# Fitting a nanobody to a PP2 domain

The target was a PP2 domain-containing protein, and the binder was a 117-residue nanobody.

Target sequence: QNRLKMDPEEVEARKYLGLQVQLGHCLSYILPQADEKLLWPSYIPLFDQLVYGISLNNGAQKYYLNKQTNSNRVYIPPKSLNIAWGHDPRYWKWELLEEWDKRALLAVLIKVNWFDVRGSVKASLLSSRILYLVAFVVYFNEDAHGWHVPVNLVLKKPNGCKIESKVNIEGKPKGEYFEVDAGELILDNCGCGDSGIIEFAMYEHGSHEKRGLVMKGVILRSKASDGCPHANVK

Starting nanobody: QVQLVESGGGLVQSGDSLRLSCTASGRPVSALNTGWYRQAPGKRRELVADISVSGDIFYADSVKGRFTISRDNTKDTVYLQMNSLKPEDTAVYYCNAEDLRVLIEYWGKGTQVTVSS

The predicted pose of the binder on its target:
Amino acid sequence: QNRLKMDPEEVEARKYLGLQVQLGHCLSYILPQADEKLLWPSYIPLFDQLVYGISLNNGAQKYYLNKQTNSNRVYIPPKSLNIAWGHDPRYWKWELLEEWDKRALLAVLIKVNWFDVRGSVKASLLSSRILYLVAFVVYFNEDAHGWHVPVNLVLKKPNGCKIESKVNIEGKPKGEYFEVDAGELILDNCGCGDSGIIEFAMYEHGSHEKRGLVMKGVILRSKASDGCPHANVK
Amino acid sequence: QVQLVESGGGLVQSGDSLRLSCTASGRPVSALNTGWYRQAPGKRRELVADISVSGDIFYADSVKGRFTISRDNTKDTVYLQMNSLKPEDTAVYYCNAEDLRVLIEYWGKGTQVTVSS
């Protein structure tokens, strides 16, 4: 007797996952880093798992696949950031927030003068030839104060190039999450295995006191791209 | 849960204008990153324009100068004004939203835009 042919949804899921490997989403590098048990070898449940989001490297990052745009996103929670004075409860507190059916610790700034939040992520988590926006996701609570001076943003690409900017976040509505853009990047290696490091920072070192910023984390989200950043004009 | 409903699609001639609307429910549009994507037959879905919670706007190169994204927070609506339409703009246009609070993306069901010669 012959087995019935494969479920059409399973065929489509296998095709899509195969295409993701071919297009440089580097799933072969990402899947071994997963914290949860992957639903391999069933492609449909694995695909749904990736779309829902999977935790990587002992909770250091969360990775999401977007089948509609053939893209991905990486989220870096505040516990994975280097937050100046972040361990000191005089200056920062860590609050549990239920996000859907999960809990997440967010870093809440009580007060500092030396505001400095930094992080990094392996370039191997990103796809080549896709434009990414790198942004800090933050929130002003009712105690927010001291943000009248623009904050400094740095994005350092694996090739050593830096983007430095100042961003004015004064006057953002309290009680709404917003992005503070560190910059955009395209990885110009045309394949999986880029070993470089992407670094990013948000800081303001003035002597005035800053309060009431809630750090949700950093997101690296894909956008459309028109080219390679290292292409030279002849 | 965020629901997105697109409207304003249709059949138009080359050079015409069309305005798409996307109404959000479940969350104020002021709390969402929102945008428009399009998908032509046989092609993958591509970003056309987006507007962040902070009001930062991005346009794909193929539509710069012809399309304008805007947002009316009192109506929870995002618009795409499409001028100087070309047959190459023929696609299903989808509204997209990202809720930064929970890091979840939402999609509308799409509205067809067809541009004839």

The site lay mostly on the target's strands and nearby loops, mixing acids (E179, D181), bases (R73, K216, R221, K223) and hydrophobic side chains (Y75, V137, Y177, F178). Numbering runs sequentially along each chain, without an antibody scheme. All structures and effects here were computed, and none was confirmed by experiment. Each round mutated the working design, the best so far, and was compared with it.

## The strand around target E179

Round 1 introduced V53T/S54N/E98L and gave a predicted gain. In CDR2, T53 gave up valine's packing against target F178, while N54 traded a hydrogen bond to target K172 for one to the backbone of E179. In CDR3, E98 had paired with target R73 but sat near the like charge of E179. Leucine lay against R73 instead, plausibly relieving that repulsion. Binder E105 took over the salt bridge to R73, and binder D50 gained one to target K223. All three mutations were carried forward.

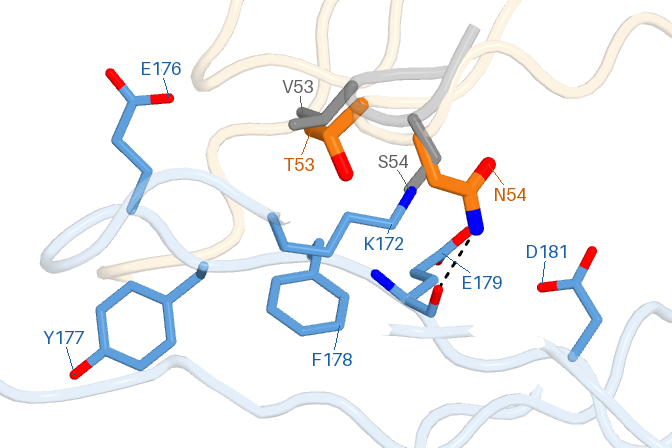
S54N and V53T near target K172, F178 and E179, with old side chains gray, new ones orange and target residues blue. These views use one predicted model apiece and draw its polar contacts as dashes; the text counts only contacts that most of the models share.

Round 2, D50K/S52H/L100V/I104V, ranked far worse, and the nanobody could not be placed reliably. Binder D50 had formed salt bridges with target R221 and K223, so lysine probably brought repulsion. S52 had only grazed the target. The two valines shortened CDR3 side chains that had rested on target V137 and Y177 (L100) and W100 (I104).

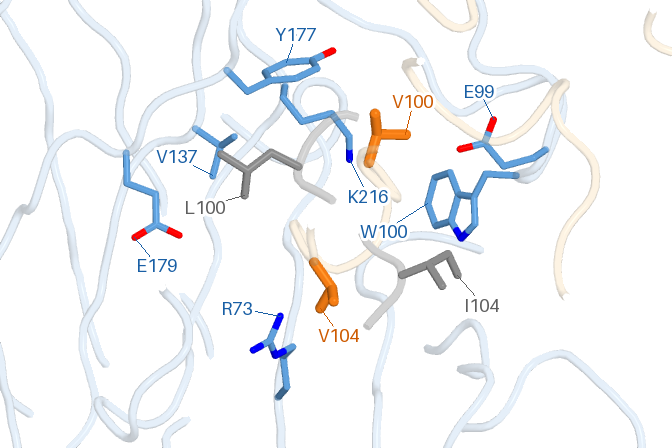
L100V and I104V among target W100, V137 and Y177.

Round 3 tried S52T/F58Y/E105Q/Y106R, a predicted loss. Binder Q105 hydrogen-bonded to target N66 and R73 but could not form a salt bridge. Y58 lost phenylalanine's packing against target L131 and K223, and the D50 salt bridges disappeared. T52 and R106, like their predecessors, made little or no contact.

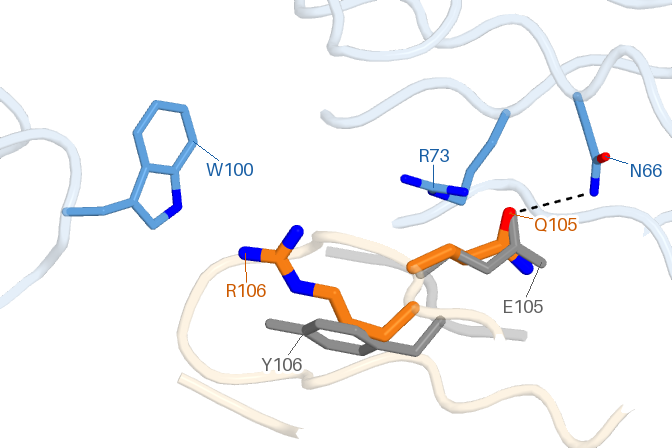
E105Q and Y106R with target N66, R73 and W100.

With N33L/S52Y/E105D/Y106F in round 4, the modelled interaction got far weaker. In CDR1, L33 lay against target R221 but could not replace asparagine's hydrogen bond to E179. The shorter D105 still reached target R73 but no longer N66. Bulky Y52 in the binder made only glancing contact, and F106 met target W100. Binder D50 and N54 also lost their polar bonds, which may have outweighed the added packing.

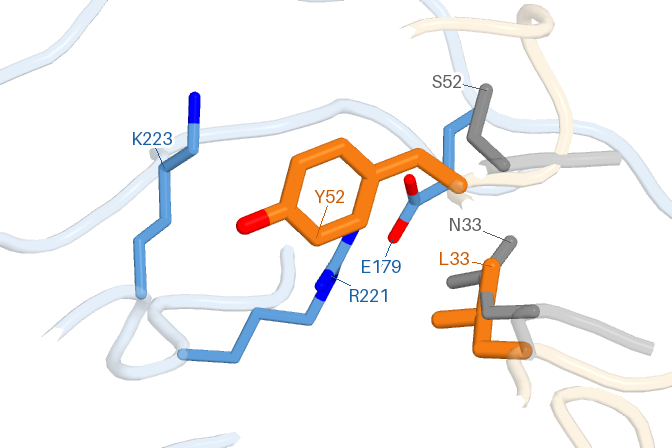
S52Y and N33L beside target E179, R221 and K223.

Round 5 changed CDR2 through D50P/S52T/N54E/D56S and came out far behind in the prediction, with no trustworthy binding arrangement. Proline removed the acid that had paired with target R221 and K223, and E54 brought negative charge toward target E179 and D181. Either could have masked any benefit from removing binder D56, which sat near D181.

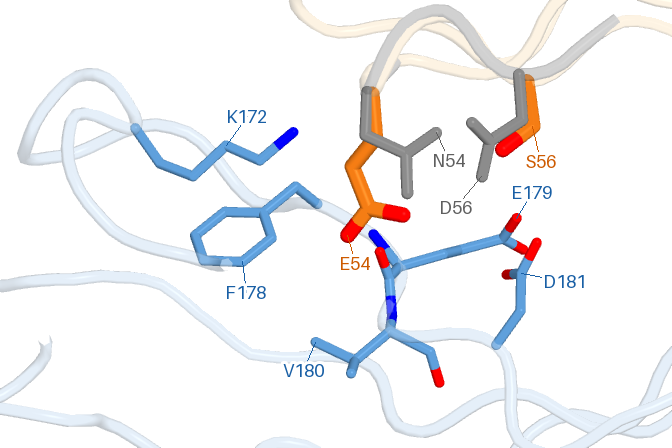
N54E and D56S near target E179 and D181, overlaid on the earlier design's pose.

## The loops beside target W100 and K223

Round 6, N33T/V102T, was predicted to be neutral. Binder T33 preserved the hydrogen bond to target E179, and T102, similar in shape to valine, still leaned on target W100. The working design stayed as it was.

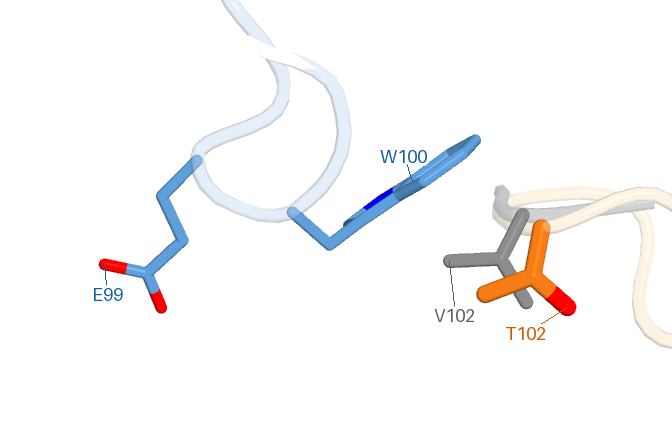
V102T beside target E99 and W100.

In round 7, N54E/F58L/Y106K ranked far worse and left the pose uncertain. Glutamate again replaced the asparagine bonded to the backbone of target E179, suggesting that this acidic stretch disfavors another acid. L58 also removed the ring that had covered target L131 and K223, while Y106 had no steady contact to lose.

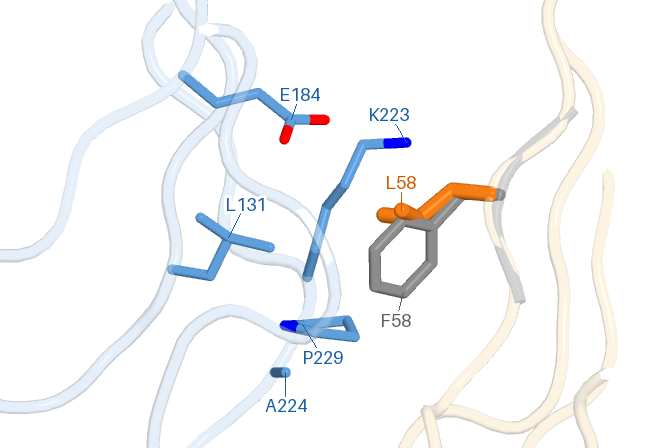
F58L near target L131 and K223, overlaid on the earlier design's pose.

Round 8 combined D50G/V102T for a large predicted loss, again without a dependable pose. Since V102T had been tolerated in round 6, D50G was the likely cause. Glycine, like lysine and proline before it, offered no carboxylate to target R221 and K223.

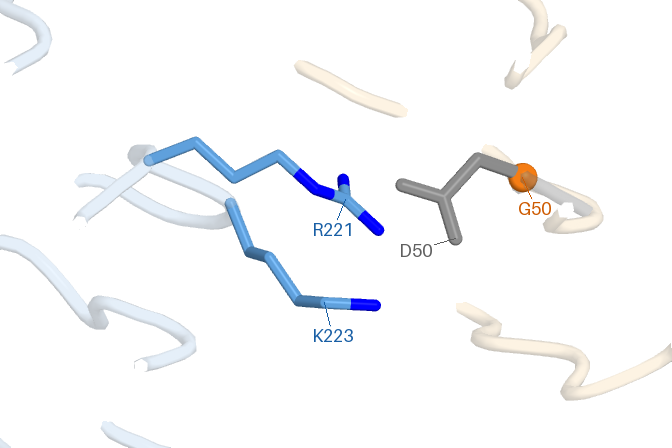
D50G opposite target R221 and K223, overlaid on the earlier design's pose.

## CDR3 and the target's aromatic residues

Round 9, D56E/L100V/R101S, was predicted to be strongly deleterious. Binder V100 lost leucine's contact with target F178, and L103 shifted from target K216 toward Y64. S101 retained both the Y177 contact and the backbone hydrogen bond to K216, while E56 merely brushed target D181. These modest changes did not readily explain so large a loss.

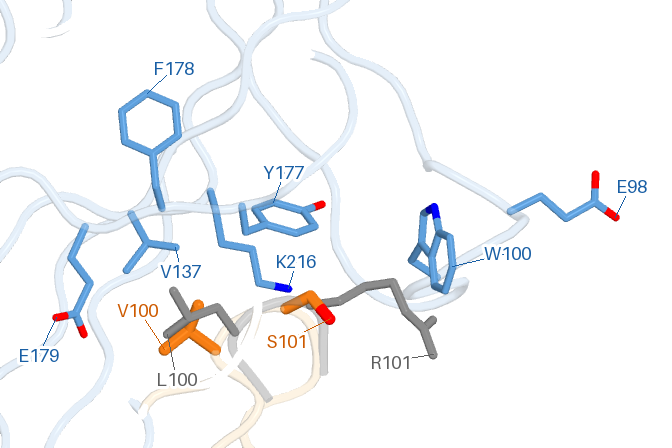
L100V and R101S among target V137, Y177, F178 and K216.

V102Y/L103R, in round 10, came out far behind, and no convincing complex was predicted. Binder L103 had nestled against target Y75 and K216, where arginine would put positive charge next to a lysine. Tyrosine may also have been too bulky for valine's place beside target W100.

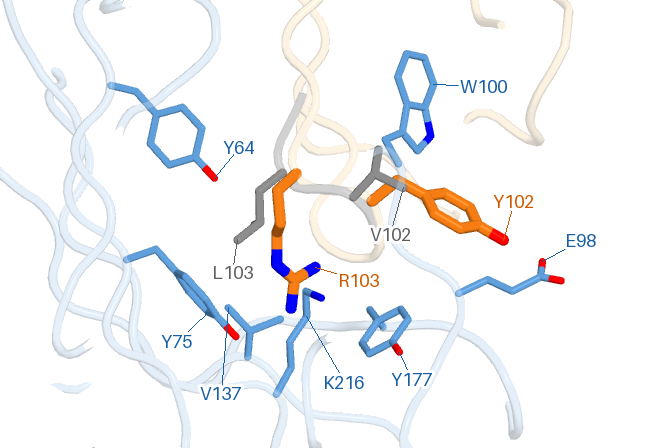
L103R and V102Y near target Y75, W100 and K216, overlaid on the earlier design's pose.

Round 11 made N33T/T34V/V102T/I104Q, and the modelled interaction got stronger. Binder Q104 exchanged isoleucine's packing against target W100 for a hydrogen bond to the backbone of target Y52. T102 stayed against W100 and added a backbone hydrogen bond to target K102, while T33 now only skimmed E179. Because N33T/V102T had been neutral, the gain probably needed I104Q, T34V or both, although V34 made no steady target contact. All four entered the working design.

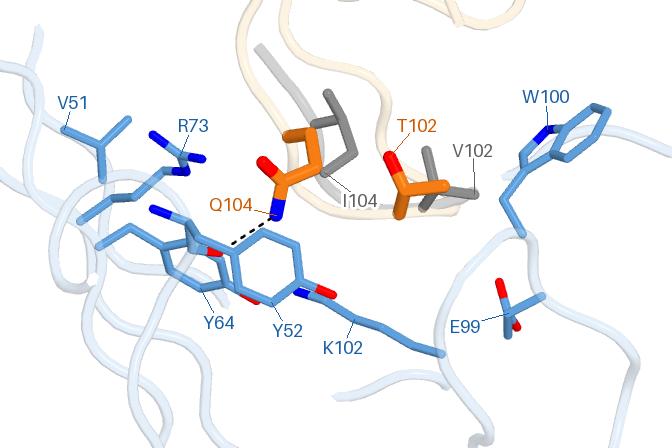
V102T and I104Q with target Y52, W100 and K102.

Round 12 tested L103Y/E105N and ranked far worse. Binder Y103 kept leucine's contacts and also reached target V137 and I219, but N105 lost the hydrogen bond to target N66 and the salt bridge to R73, though it still hydrogen-bonded to that arginine. Broader packing apparently could not offset these losses, or else the ring itself fitted poorly.

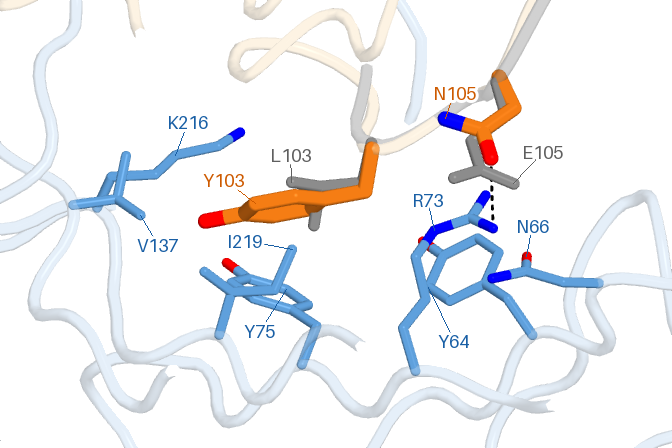
L103Y and E105N among target N66, R73, Y75 and I219.

## The surface from target D181 to R73

Round 13, D56N/L100M, came out ahead in the prediction. Binder N56 replaced the like-charge encounter with target D181 by a hydrogen bond, as an amide of similar size can. M100 stayed against target V137 and E179 but let go of Y177 and F178. Binder T33 regained its bond to E179, and framework R45 formed a backbone hydrogen bond with target Q68. Charge relief was the more evident explanation, but the mutations were not separated, and both were kept.

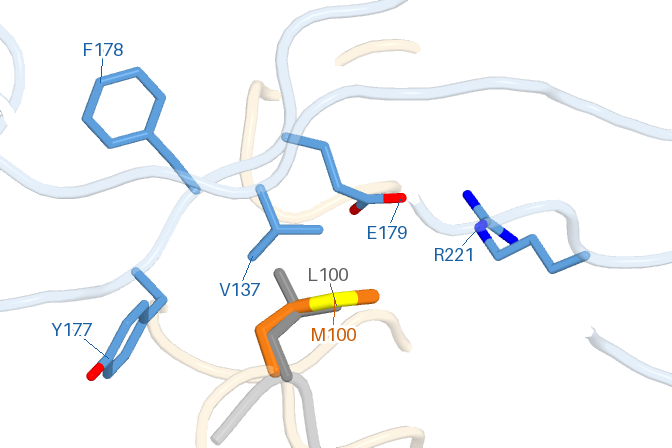
L100M beside target V137, Y177, F178 and E179.

A large predicted loss followed T33D/N54A/L98V in round 14. Binder D33 gained a salt bridge to target R221, but placed an acid beside E179 where threonine had donated a hydrogen bond. A54 gave up hydrogen bonds to the target's E179 backbone and to D181, and the shorter V98 scarcely reached R73.

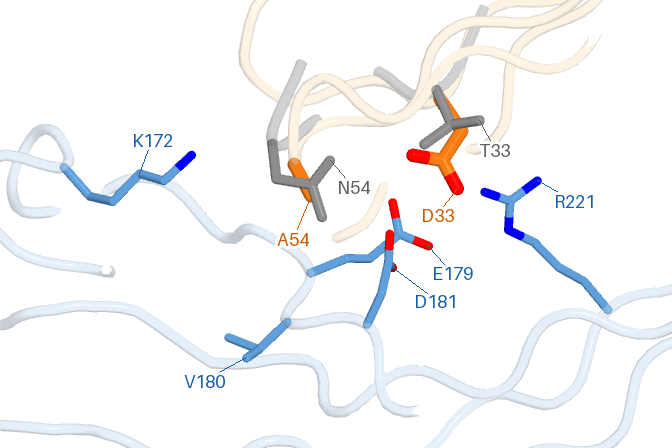
N54A and T33D near target E179, D181 and R221.

Round 15 introduced T33N/N56D/F58Y, and the modelled interaction became much weaker. Binder N33 still bonded to target E179, but D56 restored the like charge beside D181, and Y58 lost contact with target L131, as in round 3. Hydrogen bonds from binder R45, S52 and T53 also vanished.

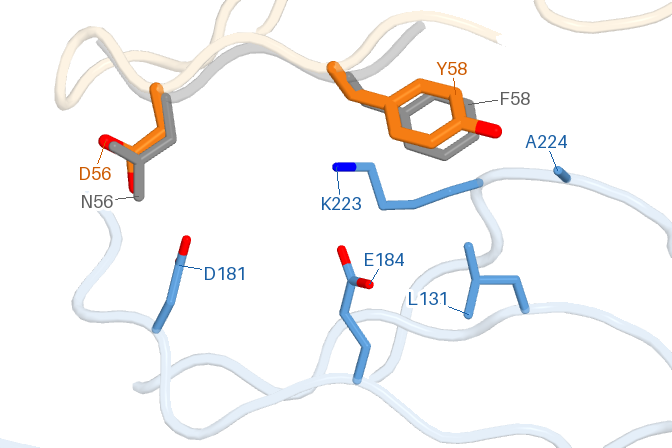
F58Y and N56D beside target L131, D181 and K223.

Round 16, P28I/L98W/E105F, was predicted to be deleterious. Binder W98 spread over target R73, I219 and R221 and hydrogen-bonded to E179, taking the place of T33 as a partner. F105 lay against target N66 and R73 without glutamate's polar bonds, and binder R45 lost its backbone bond to Q68. I28, like proline, hardly met target E176. The lost polar bonds may have mattered more than the extra aromatic surface.

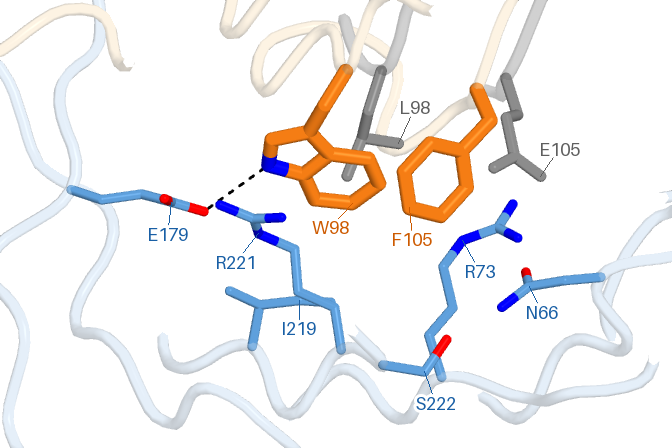
L98W and E105F among target N66, R73, E179 and R221.

## The whole interface

The best design came from round 13 and carried N33T/T34V/V53T/S54N/D56N/E98L/L100M/V102T/I104Q. It ranked far better than the start, with a confidently predicted interface.

Final nanobody: QVQLVESGGGLVQSGDSLRLSCTASGRPVSALTVGWYRQAPGKRRELVADISTNGNIFYADSVKGRFTISRDNTKDTVYLQMNSLKPEDTAVYYCNALDMRTLQEYWGKGTQVTVSS

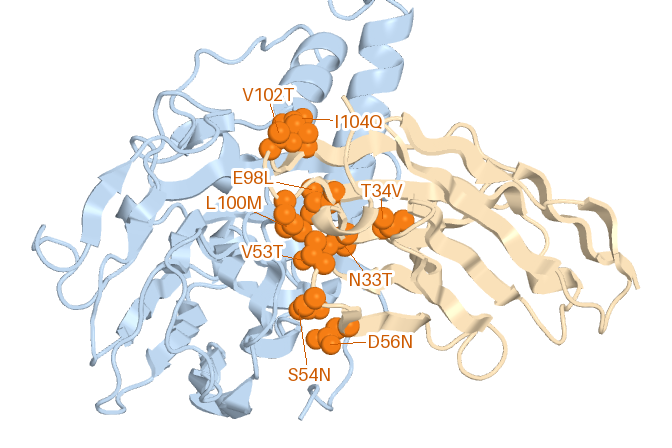
The final complex, with the target pale blue, the binder pale orange and side chains that differ from the start as orange spheres.

Although mutations were always tested in groups, the predictions favor matching the target's charges locally. Binder D50 should stay acidic opposite target R221 and K223, and glutamate at 105 suits R73 and N66. Along target E179 and D181, they favor neutral hydrogen-bonding side chains: threonine or asparagine at binder 33, threonine at 53, and asparagine at 54 and 56.

For packing, they favor binder F58 against target L131 and K223, L98 against R73, methionine or leucine at 100 against V137, and L103 against Y75 and K216. Threonine or valine at binder 102 fits beside target W100, and Q104 reaches the backbone of target Y52. Framework Y37, R45 and W107 cover the target's Q68–T69 loop.

The predictions argue against acids near target E179 and D181, valine at binder 98 or 100, tyrosine at 58, arginine at 103, and adding bulk at the expense of established salt bridges and hydrogen bonds.